The target is a bacterial Tsi6 domain-containing protein.

Target sequence: MSQEDIKIAICKRALATFLTKKNVVEPQIQESIVNQLNFLISYFQGLNSDREKLFELTFGHFATREIDPSEEEIISALKSAFYVASQTRNGLKLDLKVLGIDT

Starting nanobody binder, numbered sequentially along the chain: EVQLVESGGGLVQPGGSLRLSCAASGFTFRYYYMSWVRQAPGKGLEWIGRIKLSGRTDYNPSLKSLVTISRDNSKNTLYLQMNSLRAEDTATYYCARERLGSFGSPPDDLAALDYWGQGTTVTVSS

Folding the sequences together gives this model.
């Protein structure tokens, strides 16, 4: 499985996990998280080349600050996707152990 | 209780420079794109530019050489530096916040701006 396939899978899982519950965050924050994750999915699919947007992502901060800490699965999924974005914008490969993926 | 308060307006001579400030409160400033918009007397709104979270800016092409937008997240403050001012730059200058759900909105989309200051007036005259 390529690094890009892993990136897409993590972002799609984060989006699906986030959408399993309603009212986890304020409506504008929810819209922002969804739009950011959709951007990442399209970016890693090669359908969007706007690398500048990788530096405008906020959903990692939202996961830490705007979501009730008891929502552990949602927070973990969002943090994993944000790690993927952060490594990508810094030109770094994914460390699969950080993502909890056995090699 | 979102508040945006512009300051620094006043009378300036043609060719002069002016720095406007916008003090933000009631929200987490660093999360938001911020914009400057102006309205000359008897005219419509004219988008000046916006600053994004990375510090990168988008400018109205007709004003790009005359203005610089910056932000200081530690002071919750947005700035507009204007140089080589002309009589046609006489206007009320507004600070405005872009709503969070607009991620990726066109930079000149004024409908994406959800809170506006009351404005500060700049008069360019001899």
């Amino acid at each position: 499985m390529s690094q890009e396939d892993i990136k897409i899978a993590i972002c799609k899982r984060a989006l699906a996990t986030f959408l399993t519950k309603k009212n986890v965050v304020e409506p504008q924050i929810q819209e922002s998280i969804v739009n950011q994750l959709n951007f990442l999915i399209s970016y890693f699919q090669g359908l969007n080349s706007d690398r500048e947007k990788l530096f405008e992502l906020t959903f990692g901060h939202f996961a830490t600050r705007e979501i009730d800490p008891s929502e552990e699965e949602i927070i973990s999924a969002l943090k994993s996707a944000f790690y993927v974005a952060s490594q990508t914008r810094n030109g770094l490969k994914l460390d699969l152990k950080v993502l909890g993926i056995d090699t | 209780e979102v508040q945006l308060v512009e300051s620094g307006g006043g009378l300036v001579q043609p060719g002069g420079s002016l720095r406007l400030s916008c003090a933000a409160s009631g929200f987490t400033f660093r999360y938001y794109y911020m914009s400057w918009v102006r309205q000359a007397p008897g005219k419509g709104l004219e988008w000046i530019g916006r600053i994004k979270l990375s510090g990168r800016t988008d400018y109205n092409p007709s004003l790009k050489s005359l203005v610089t937008i910056s932000r200081d997240n530690s002071k919750n403050t947005l700035y507009l530096q204007m140089n080589s001012l002309r009589a046609e730059d006489t206007a009320t200058y507004y600070c405005a916040r872009e709503r969070l759900g607009s991620f990726g909105s066109p930079p000149d989309d004024l409908a994406a701006l959800d809170y506006w200051g009351q404005g500060t007036t700049v008069t360019v005259s001899s």

All structures and binding effects described here, however plausible, are computed and not measured.

## Round 1: position 54

What does S to L at position 54, in the binder's CDR2 loop, do?

Result: The modelled interaction gets weaker, so the starting design remains the current lead. Serine hydrogen-bonds to target E56 through both backbone and side chain. Leucine keeps the backbone bond and rests against target F55, which apparently cannot make up for the missing hydroxyl.

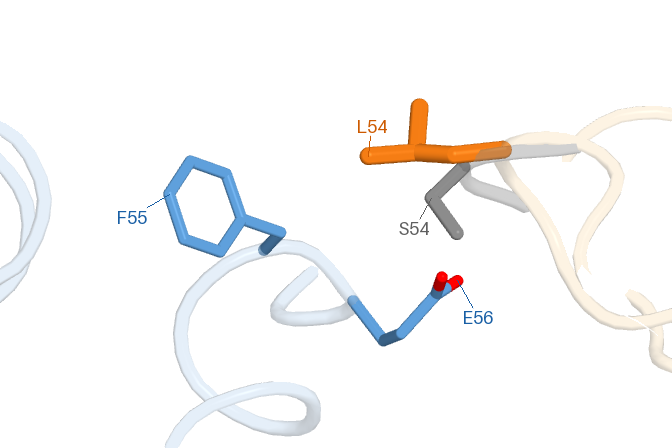
S to L at position 54, with the old side chain gray, the new one orange and target F55 and E56 blue. The close-ups each come from a single predicted structure, whose polar contacts are dashed; only those that persist from model to model count as bonds in the text.

## Round 2: position 103

How does F to R at position 103, in CDR3, fare?

Result: The modelled interaction becomes much weaker. Phenylalanine nestles among target N35, Q36, F39, K53, E56 and L57. The arginine variant cannot be placed reliably, suggesting that this site prefers an aromatic ring to a charge.

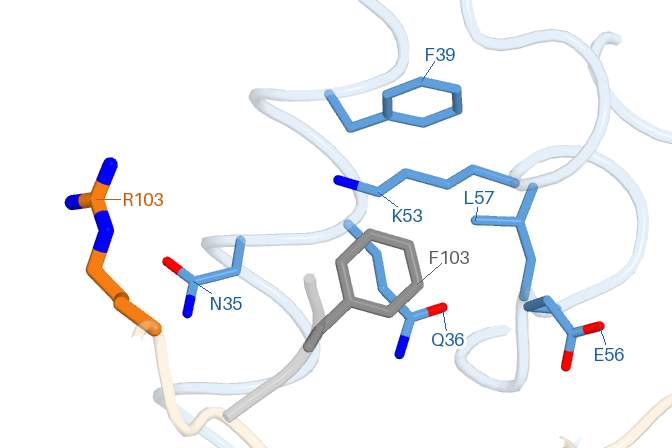
F to R at position 103, overlaid on the earlier pose, with target N35, Q36, F39, K53, E56 and L57.

## Round 3: position 31

What follows from Y to D at position 31, in CDR1?

Result: Predicted binding weakens sharply. Tyrosine lies against target H61 and F62, while the aspartate variant has no dependable pose. A short, charged side chain probably cannot replace that ring packing.

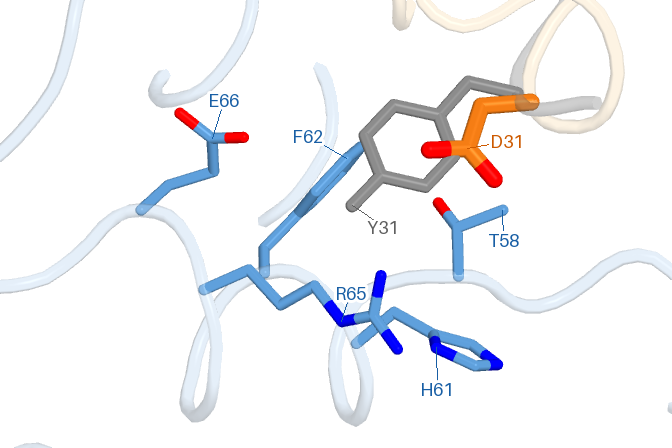
Y to D at position 31, overlaid on the earlier pose, near target H61 and F62.

## Round 4: position 100

What about L to H at position 100, in CDR3?

Result: The modelled interaction is essentially unchanged, and the current lead keeps leucine. Leucine touches target Q28 and bonds to it through the backbone. Histidine instead meets target T58 and F62, while binder G101 loses its backbone bond to target N35. Gains and losses may cancel.

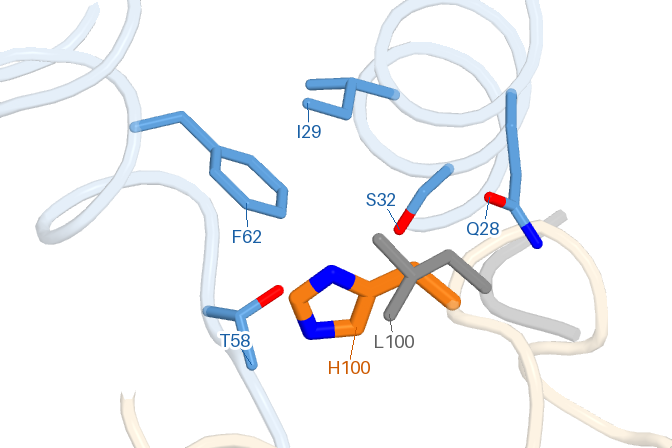
L to H at position 100, with target Q28, T58 and F62.

## Round 5: position 100

Does L to Y at position 100 make a difference?

Result: The modelled interaction weakens. Leucine's contacts with target Q28 give way to an uncertain placement. Since histidine is tolerated, tyrosine's greater size may be the difficulty.

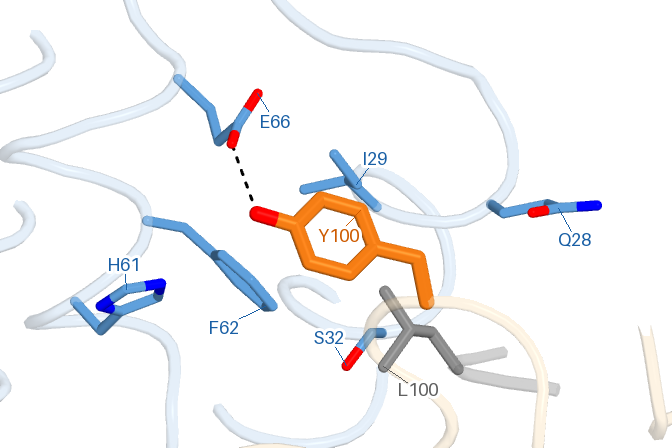
L to Y at position 100, with target Q28, H61, F62 and E66.

## Round 6: position 54

What happens with S to F at position 54?

Result: Predicted binding is weaker. No trustworthy pose emerges, but phenylalanine, like leucine, adds bulk and lacks the hydroxyl that bonds to target E56.

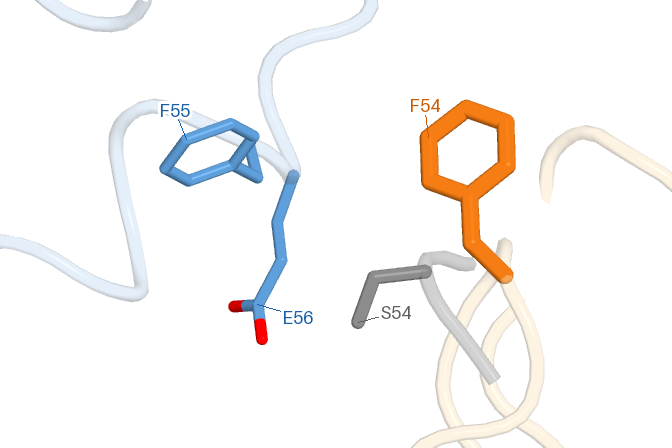
S to F at position 54, beside target F55 and E56.

## Round 7: position 100

How does the design respond to L to N at position 100?

Result: The modelled interaction gets far weaker. What replaces leucine's packing against target Q28 is unclear, as the pose is unreliable. Small, polar asparagine may offer less packing surface than leucine or histidine.

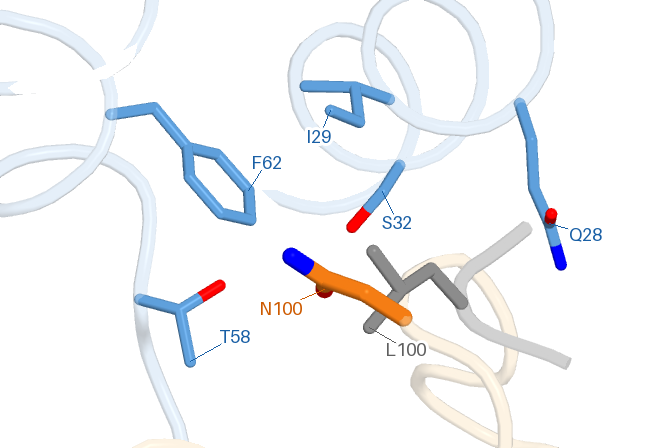
L to N at position 100, with target Q28, I29 and S32.

## Round 8: position 114

What is the effect of D to L at position 114, in CDR3?

Result: This substitution weakens the modelled interaction. Aspartate only grazes target Q28, and the leucine variant's placement is uncertain, so the contacts do not explain the loss.

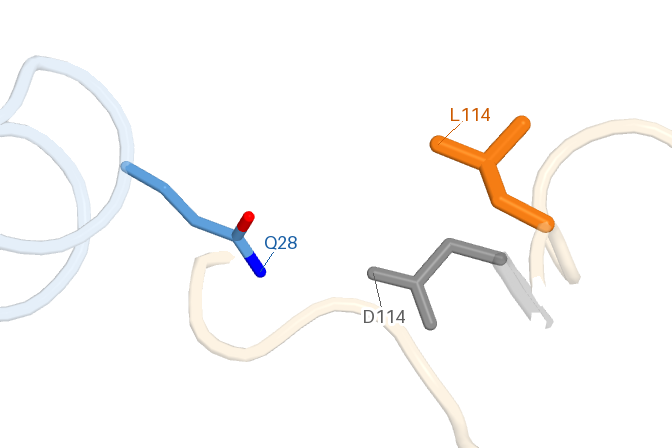
D to L at position 114, near target Q28.

## Round 9: position 33

What comes of Y to S at position 33, in CDR1?

Result: A weaker interaction is predicted. Tyrosine leans on target E56. Serine may be too short to do so, though there is no reliable pose to confirm it.

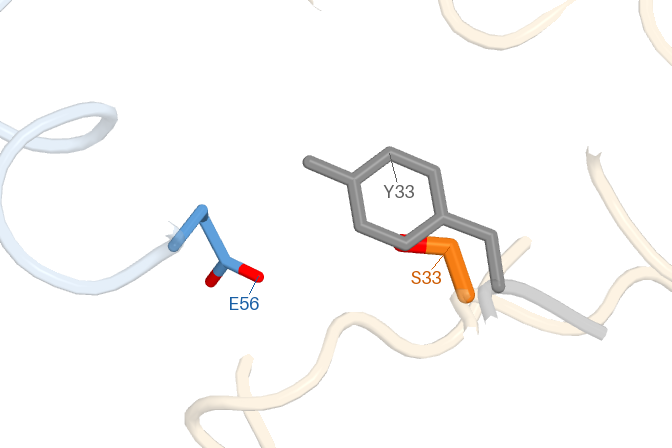
Y to S at position 33, with target E56.

## Round 10: position 31

How does Y to R at position 31 turn out?

Result: The modelled interaction is much weaker. Tyrosine's packing against target H61 and F62 gives way to an unsettled pose. With both charges faring badly, this spot seems to favor a neutral ring.

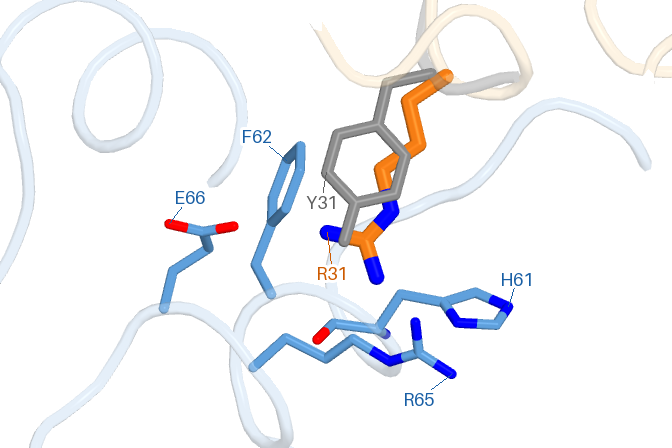
Y to R at position 31, overlaid on the earlier pose, with target H61, F62, R65 and E66.

## Round 11: position 54

What does S to M at position 54 bring?

Result: The modelled interaction loses strength. Methionine merely brushes target F55 and E56, where serine bonds twice to E56. Flexibility seems no replacement for those bonds.

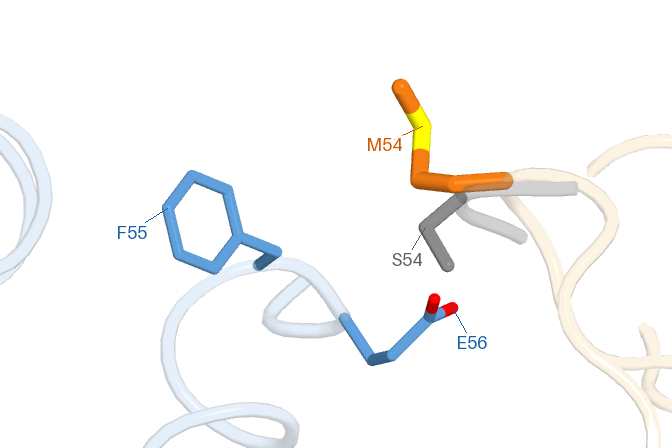
S to M at position 54, beside target F55 and E56.

## Round 12: position 53

What happens with L to V at position 53, in CDR2?

Result: The modelled interaction gets much stronger, and this variant becomes the current lead. Valine retains leucine's packing and backbone bond with target E56 and also touches target T58.

Elsewhere, binder Y31 gains packing and a hydrogen bond with target E66, and binder K52 settles against target E56. Binder R56 loses its packing and salt bridge with target E52. The shorter, branched side chain may let the neighboring loops seat better.

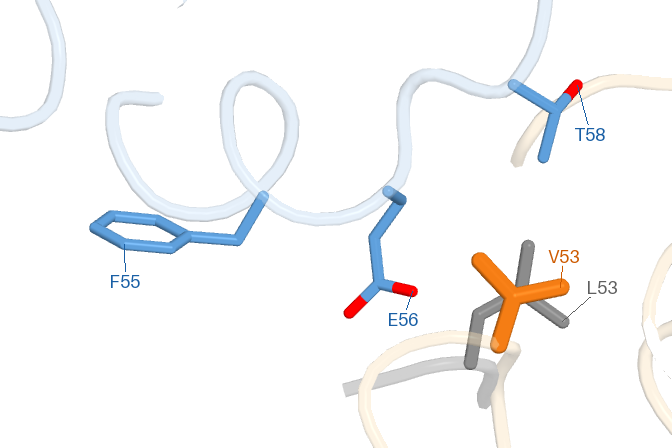
L to V at position 53, with target F55, E56 and T58.

## Round 13: position 53

How does V to T at position 53 compare?

Result: Predicted binding is far weaker, so valine stays. Threonine keeps the backbone bond to target E56 and the contact with target T58, but trades packing against E56 for another hydrogen bond. Binder S54 also loses contact with target F55. The two side chains are similar in shape, so valine's nonpolar methyl probably serves better than a hydroxyl, which is costly to remove from water.

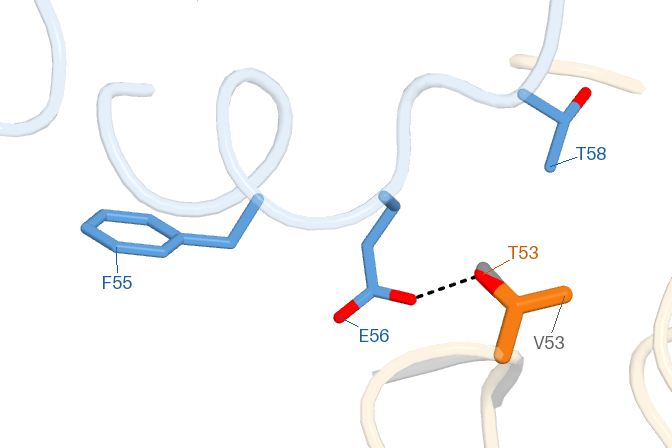
V to T at position 53, with target F55, E56 and T58.

## Round 14: position 54

What about S to R at position 54?

Result: The modelled interaction weakens. Arginine preserves the contact with target F55 and the backbone bond to target E56, but loses the side-chain bond and brings a positive charge near target R89. Repulsion may contribute, although every replacement tried here is larger than serine and lacks its hydroxyl.

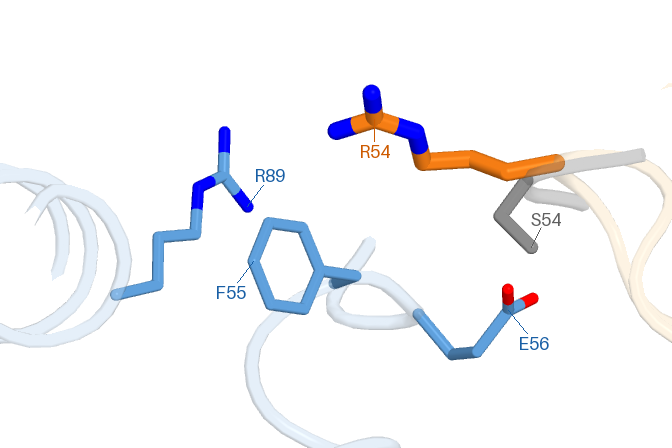
S to R at position 54, with target F55, E56 and R89.

## Round 15: position 30

What does R to Y at position 30, in CDR1, do?

Result: The modelled interaction strengthens, and Y30 joins V53 in the current lead. Arginine sits close to target R65, another positive charge. Tyrosine instead hydrogen-bonds to R65 and rests against target H61, plausibly turning repulsion into attraction.

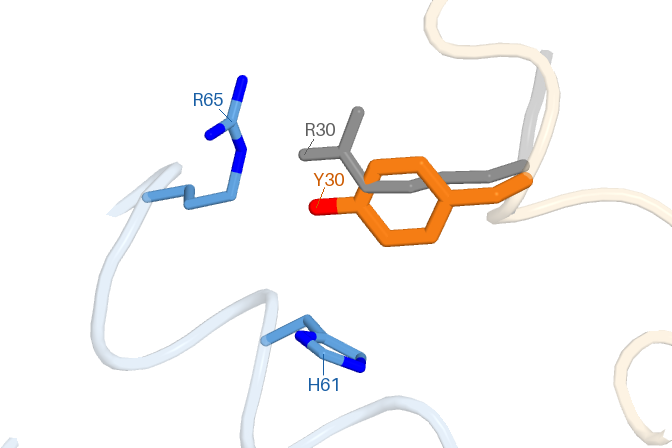
R to Y at position 30, with target H61 and R65.

## Round 16: position 103

How does F to W at position 103 fare?

Result: A stronger interaction is predicted, and the current lead takes on W103. Tryptophan keeps phenylalanine's contacts with target N35, Q36, F39, K53, E56 and L57, and adds a hydrogen bond to the E56 backbone. Its ring NH likely supplies a polar anchor without sacrificing aromatic packing. Nearby, binder R99 now touches target Q28, and the backbone bond to Q28 passes from binder L100 to G101.

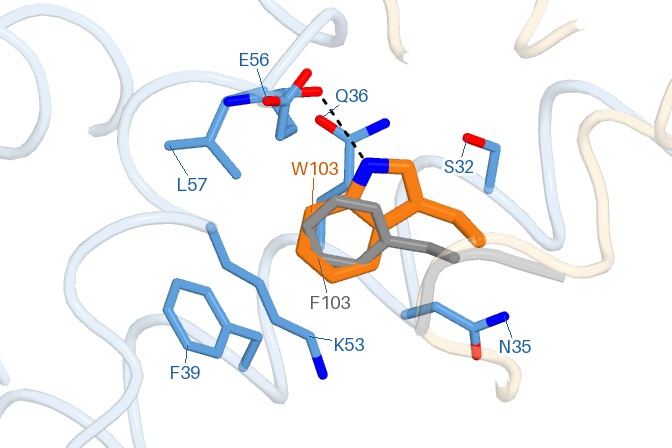
F to W at position 103, among target N35, Q36, F39, K53, E56 and L57.

## Round 17: position 33

What follows from Y to D at position 33?

Result: The modelled interaction gets weaker, and tyrosine is retained. Tyrosine presses against target E56, whereas aspartate finds no lasting contact. Binder K52 and R56 gain salt bridges to target E56 and E52, respectively, but binder V53 and S54 lose their hydrogen bonds to E56. Together with the serine result, this suggests that the ring helps organize the region.

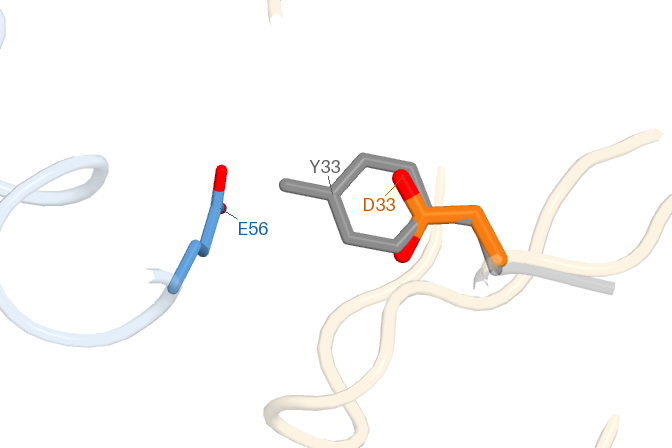
Y to D at position 33, with target E56.

## Round 18: position 56

What is the effect of R to Y at position 56, in the binder's CDR2?

Result: The modelled interaction weakens greatly, leaving the current lead unchanged. Arginine lies against target F55, while tyrosine makes no consistent contact. Losing that packing, or a positive charge near acidic target residues, may matter, but the contacts hardly explain so large a drop.

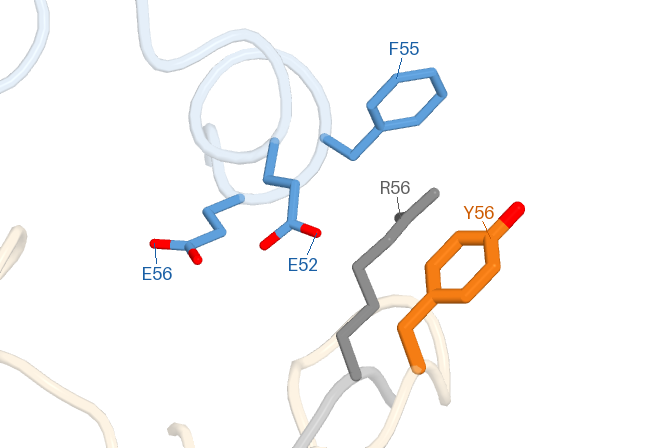
R to Y at binder position 56, with target E52, F55 and E56.

## The resulting design

The best design overall combines L to V at position 53, R to Y at position 30 and F to W at position 103. Its modelled interaction is much stronger than the starting design's, and its interface is predicted with confidence.

Final sequence: EVQLVESGGGLVQPGGSLRLSCAASGFTFYYYYMSWVRQAPGKGLEWIGRIKVSGRTDYNPSLKSLVTISRDNSKNTLYLQMNSLRAEDTATYYCARERLGSWGSPPDDLAALDYWGQGTTVTVSS

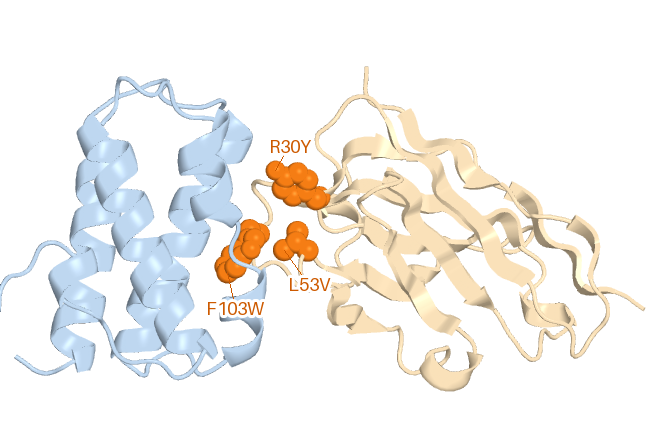
The whole final complex, with the target pale blue, the binder pale orange and the substituted side chains as orange spheres.

## What does this target want from a binder?

The predictions favor a binder that surrounds target E56, using Y33, K52, V53, S54 and W103. They prefer a compact nonpolar side chain at binder position 53, serine's small hydroxyl at 54 and tyrosine at 33. Position 103 does best with a large aromatic ring that can also donate a hydrogen bond.

At the target patch formed by H61, F62, R65 and E66, they favor tyrosines at binder positions 30 and 31, which both pack and hydrogen-bond. Binder residues 99 to 101 cover target Q28, S32 and N35, largely through backbone bonds, with leucine or histidine preferred over tyrosine or asparagine at 100. Binder R56 and D114 are worth keeping, though each rests on a single substitution and the reasons are unclear.

On the binder, the predictions argue against arginine at 30 or 103, either charge at 31, short polar residues at 33, threonine at 53 and bulk at 54. An extra hydrogen bond or salt bridge does not ensure stronger predicted binding when it displaces existing packing around target E56.